The target is a regulatory protein with this sequence: MSTRTFRITVRGVFDGLGAEQRAELLARAAEHDILRAAFTPEGHLSYDVAARPAFTFRFVDSGEEEEDILEASERAEEAAKAWLTERGYGYKNLRSQAEDLSQAPLGKRQRRAAARKTA

The starting nanobody (VHH), numbered sequentially along its chain, is: EVQLVESGGGVVQPGGSLRLSCAASGFTFDDYYNYWYRQAAGIERELIATILDDGTTYYVDSVKGRFTISRDNSENTMYLQMNSLRAEDTGLYYCARDDPFDPWYDYWGQGTLVTVSS

Nothing here is measured in an assay: all structures and effects on binding are a model's predictions.

## Mutant 1: Y58Q

With the starting nanobody as the parent, what does Y58Q do in CDR2?

The mutant ranks far worse. The parent's tyrosine rests against target R52 and P53, whereas the glutamine mutant has no reliable placement. A flat aromatic face probably covers arginine and proline better than a flexible amide can.

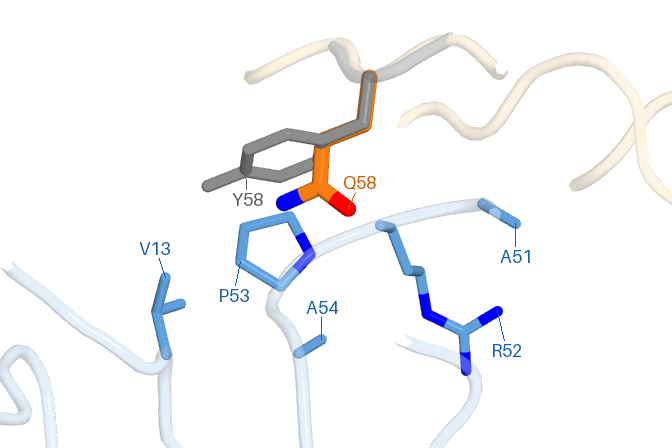
Y58Q laid onto the parent's pose, with the old side chain gray, the new one orange and target residues, including R52 and P53, blue. Dashes in these pictures mark polar contacts in a single prediction; the text counts only contacts that most of the models share.

## Mutant 2: P103Y

How does the CDR3 substitution P103Y fare?

It is predicted to weaken binding. Proline touches target I34, A37 and R58, and with tyrosine the model cannot settle on a complex. The larger ring may crowd this patch.

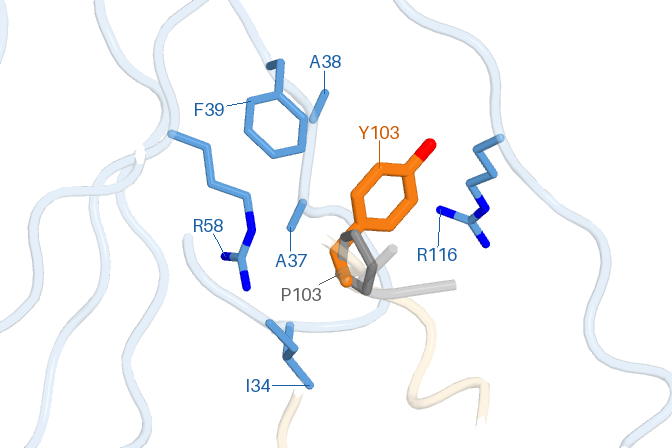
P103Y beside target I34, A37 and R58.

## Mutant 3: F101E

What happens when F101E puts another acid in CDR3?

Binding becomes far less likely, by the model. F101 nestles among target R7, T9, F39, Q97, A98, E99 and R111, with a backbone hydrogen bond to R7. The mutant's pose is uncertain, but burying a charge beside target E99 is plausibly costly.

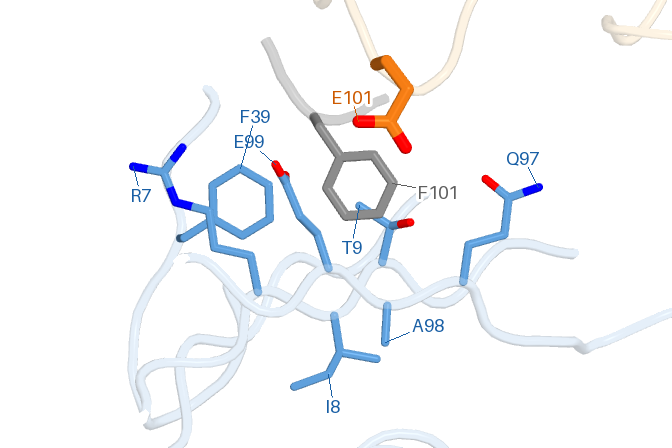
F101E with target R7, T9, F39 and E99.

## Mutant 4: P103F

How does P103F, an aromatic substitution with no hydroxyl, compare with the parent?

It ranks worse. No dependable arrangement replaces proline's contacts with target I34, A37 and R58. Since tyrosine also loses, aromatic bulk is a likelier cause than the hydroxyl.

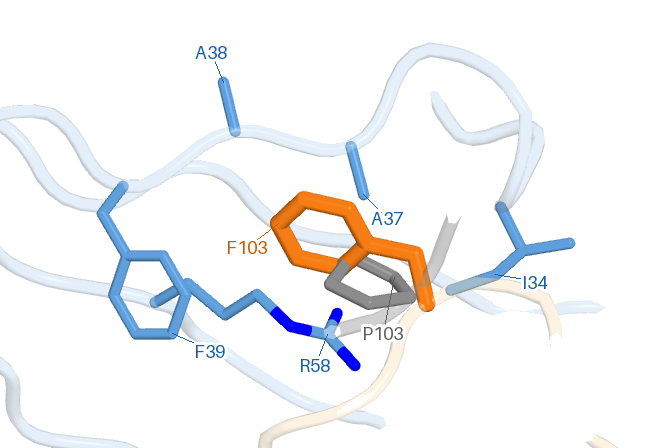
P103F near target I34, A37, F39 and R58.

## Mutant 5: P100D

What does P100D do at the other CDR3 proline?

This mutant is predicted to bind more weakly. P100 lies against target T9 and R11 and forms a backbone hydrogen bond to R58. Aspartate leaves the binding geometry in doubt, perhaps because its charge cannot replace the ring's shape and stiffness.

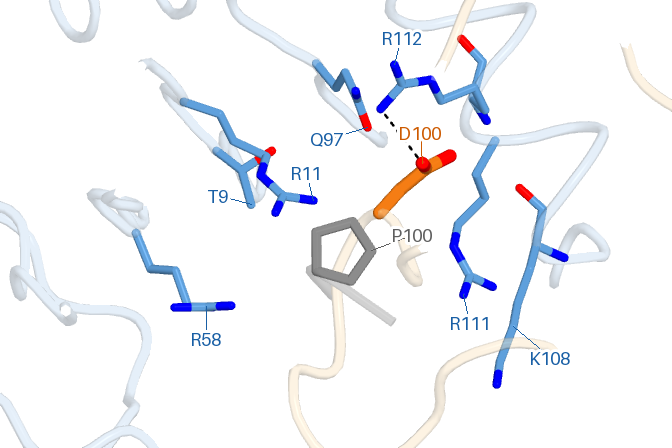
P100D with target T9, R11 and R58.

## Mutant 6: D98Q

What follows when D98Q removes a charge from CDR3?

The design ranks far worse. D98 forms a salt bridge with target R11, which neutral glutamine cannot reproduce. That loss may be why the model finds no convincing complex.

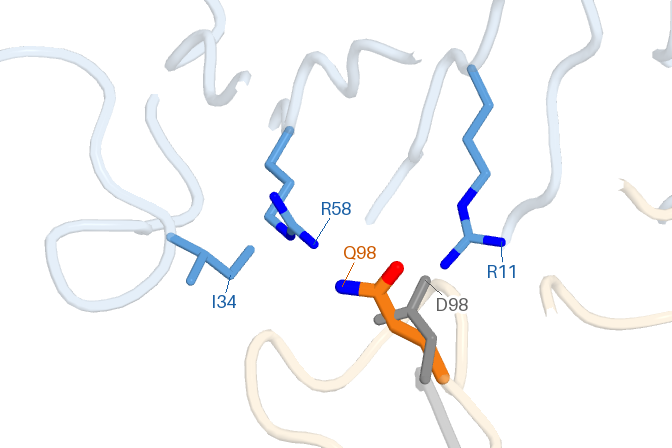
D98Q near target R11, I34 and R58.

## Mutant 7: D99Y

How does D99Y at the neighboring acid affect the prediction?

Predicted binding is far weaker. D99 pairs with target R111 in a salt bridge, while the mutant cannot be positioned with confidence. An aromatic ring apparently does not make up for the charge.

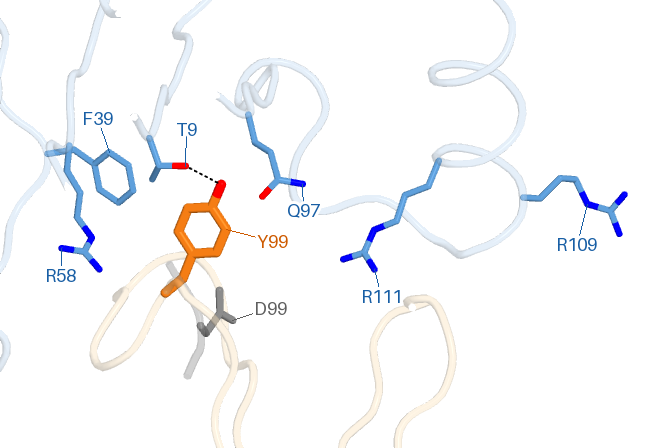
D99Y with target R58, R109 and R111.

## Mutant 8: F101L

What is the effect of F101L, which keeps this CDR3 side chain hydrophobic?

By the model, the mutant is far less likely to bind. Phenylalanine's broad contact around target T9, F39 and Q97 gives way to an unresolved pose. Hydrophobicity alone seems insufficient.

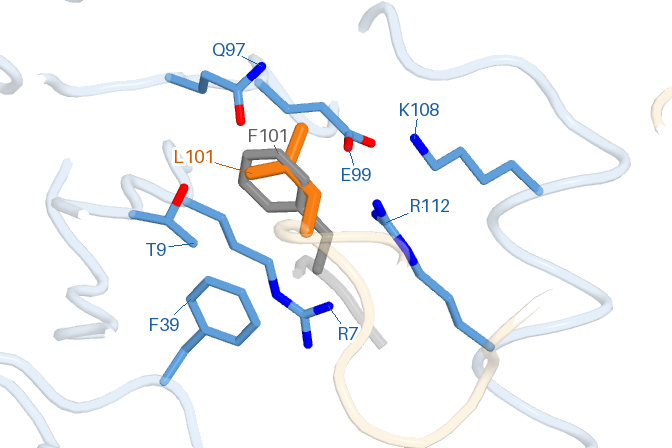
F101L among target T9, F39 and Q97.

## Mutant 9: F101I

And F101I, with its branch closer to the backbone?

It ranks far worse and yields no trustworthy complex. Like leucine, isoleucine lacks the flat ring that meets target F39 and the nearby strands, suggesting that size and shape matter.

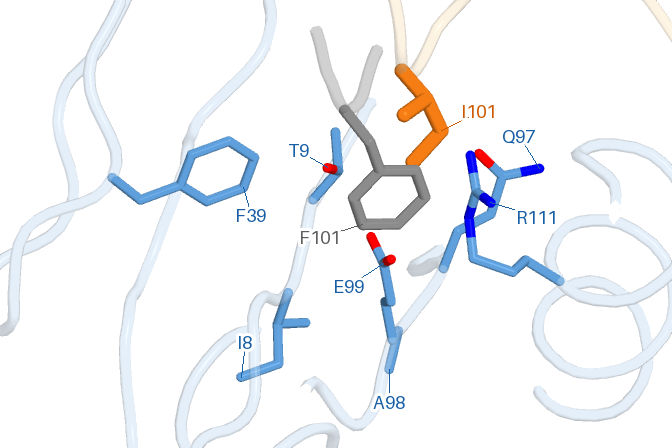
F101I among target T9, F39, Q97 and R111.

## Mutant 10: Y107N

What does Y107N do at the end of CDR3?

The mutant ranks better and becomes the parent. Neither residue at position 107 holds a steady contact with the target. The pose shifts, and binder W104 loses its packing against target L35 and R36. These contacts do not explain the gain, though an indirect effect on loop shape is possible.

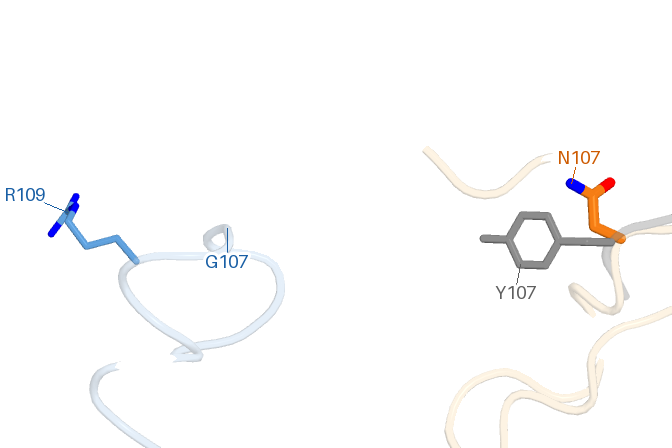
Y107N with target G107 and R109.

## Mutant 11: Y33E

With Y107N carried forward, how does Y33E in CDR1 fare?

It is predicted to bind more weakly. Tyrosine leans on target R11, whereas glutamate makes salt bridges to R11 and R95. The new pairs may not repay the lost packing and the cost of stripping water from a charge.

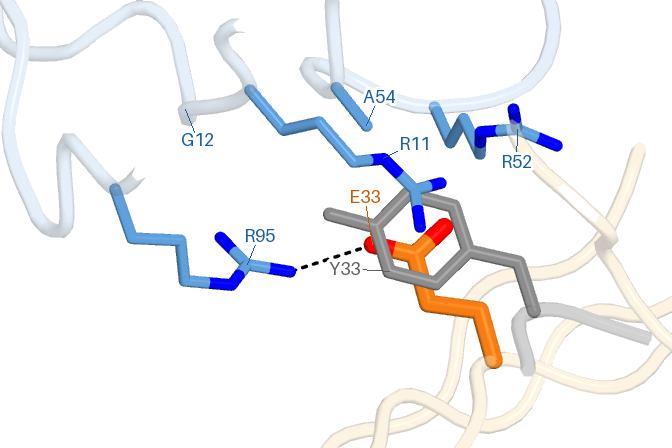
Y33E beside target R11 and R95.

## Mutant 12: P100A

What comes of the small CDR3 substitution P100A?

The mutant ranks worse. Alanine keeps the packing against target T9 and R11 and the backbone hydrogen bond to R58, so the contacts offer no explanation. Proline may help by restricting the loop's motion.

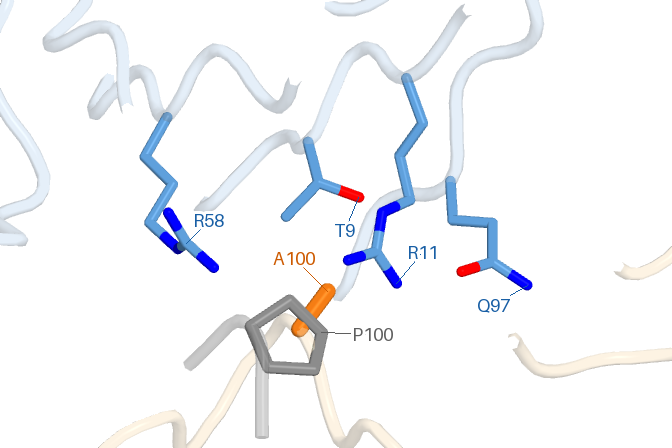
P100A near target T9, R11 and R58.

## Mutant 13: P103N

What happens when P103N places a small polar residue in CDR3?

The mutant is predicted to bind far more tightly, and the parent now carries both P103N and Y107N. Asparagine gives up proline's contacts with target I34, A37 and R58 and makes no lasting ones itself, but binder Y105 gains packing against target L35. Asparagine may let the loop rearrange without the bulk of tyrosine or phenylalanine, although those were tried before Y107N.

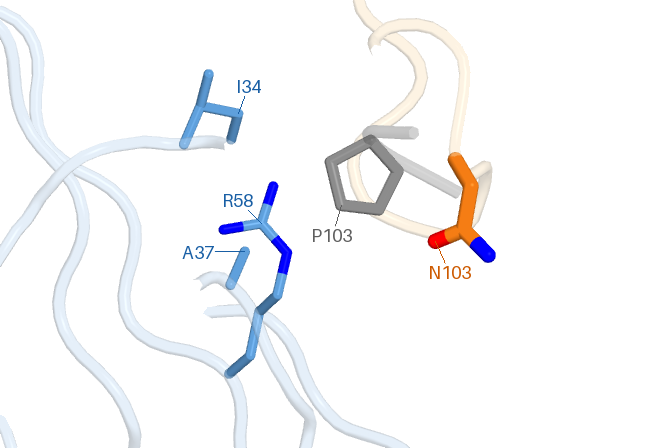
P103N with target I34, A37 and R58.

## Mutant 14: D98S

How does this parent respond to D98S in CDR3?

The model rates binding as far less likely. Serine cannot form aspartate's salt bridge to target R11, and no clear pose emerges. A small polar group seems no substitute for the charge.

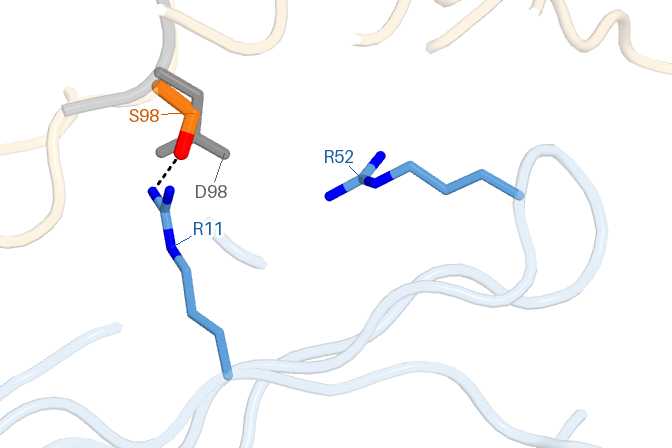
D98S near target R11 and R52.

## Mutant 15: F101S

What does shrinking a CDR3 side chain with F101S do?

The result ranks far worse, with no secure placement on the target. Serine would probably leave empty much of the space that phenylalanine fills between target T9, F39 and Q97.

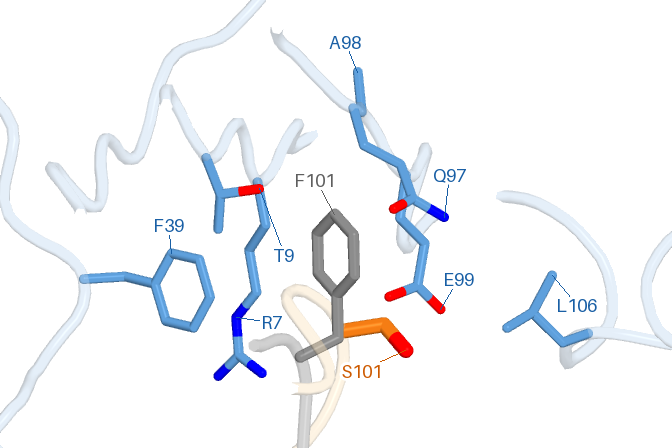
F101S among target T9, F39 and Q97.

## Mutant 16: D98Q

How does D98Q fare alongside P103N and Y107N?

Predicted binding is again far weaker. The parent's salt bridge to target R11 cannot form, and the modelled complex is unreliable. The same result in two parents strengthens the case for a negative charge here.

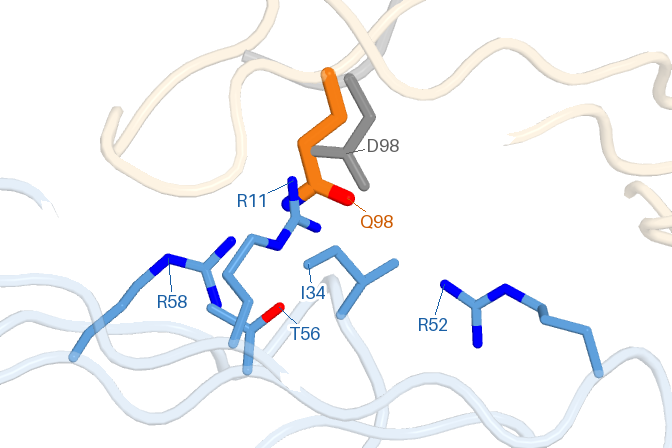
D98Q laid onto the parent's pose, with target R11, T56 and R58.

## Mutant 17: P100G

What is the effect of removing a CDR3 side chain with P100G?

The mutant is less likely to bind, by the model. Glycine keeps the backbone hydrogen bond to target R58 but loses the packing against T9 and R11. Binder Y35 also stops packing against target R52. Both lost surface and a looser loop may contribute.

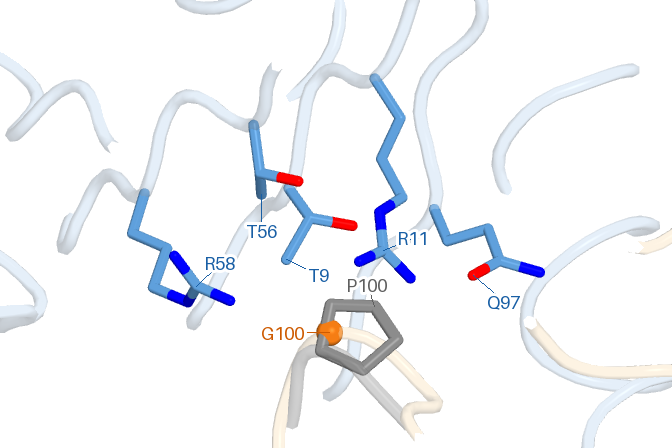
P100G beside target T9, R11 and R58.

## Mutant 18: F101K

How does F101K, a long, positively charged substitution in CDR3, compare?

It ranks far worse, and its pose is undetermined. The site that holds phenylalanine includes target E99, but also R7 and R111, which could repel lysine. The missing aromatic ring is the simpler explanation, since every substitution here shares it.

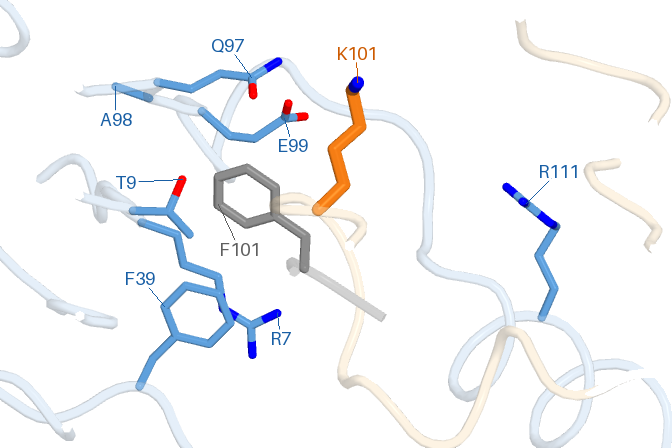
F101K with target R7, F39, E99 and R111.

## Mutant 19: D53N

What happens when D53N turns a CDR2 acid into its amide?

The mutant is predicted to bind far more weakly. In the parent, D53 forms a salt bridge with target R95, while asparagine makes no stable contact. Binder Y105 also loses touch with target I34. Because the two side chains are similar in size, charge is the likely cause.

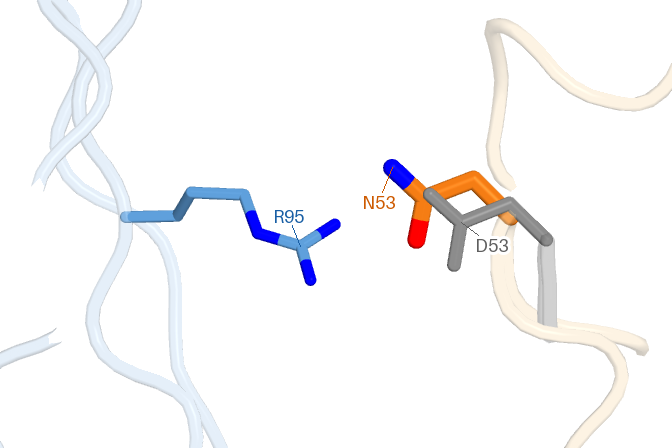
D53N with target R95.

## The best design and what the target favors

The best design carries P103N and Y107N, ranks far better than the start and has a confidently predicted interface: EVQLVESGGGVVQPGGSLRLSCAASGFTFDDYYNYWYRQAAGIERELIATILDDGTTYYVDSVKGRFTISRDNSENTMYLQMNSLRAEDTGLYYCARDDPFDNWYDNWGQGTLVTVSS

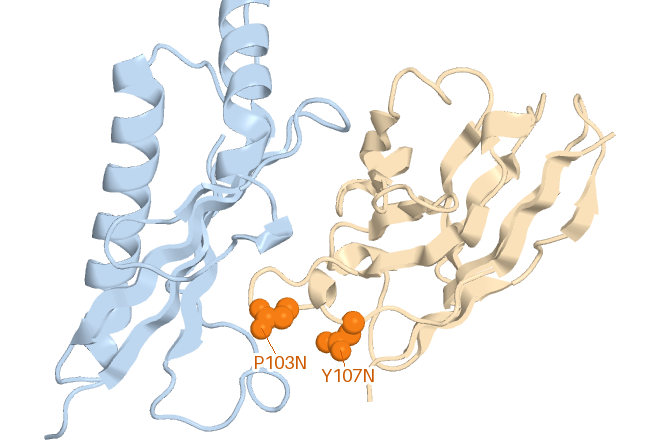
The whole final complex, with the target pale blue, the binder pale orange and the side chains of N103 and N107 as orange spheres.

The predictions favor a binder that meets this arginine-rich surface with well-placed acids: D53 for target R95, D98 for R11 and D99 for R111. Every neutral replacement tried at these positions ranks far worse. Yet acids added at binder positions 33, 100 and 101 are disfavored, so extra negative charge is no general remedy.

The model also favors rings for packing. Binder F101 sits against target F39 and the neighboring strands, and aliphatic, polar and charged replacements all rank far worse. Proline is preferred at binder position 100, and tyrosine at 33 and 58, against target R11 and R52 respectively. Binder Y35, L47, T50 and V60 cover target A51 and R52, though no substitution tests them.

Finally, the predictions favor asparagine at binder positions 103 and 107, where it makes no steady contact, in a loop that lays Y105 against the target's helical I34 and L35. They argue against bulky aromatics at 103, and against giving up the salt-bridging acids or the rings at 33, 58, 100 and 101.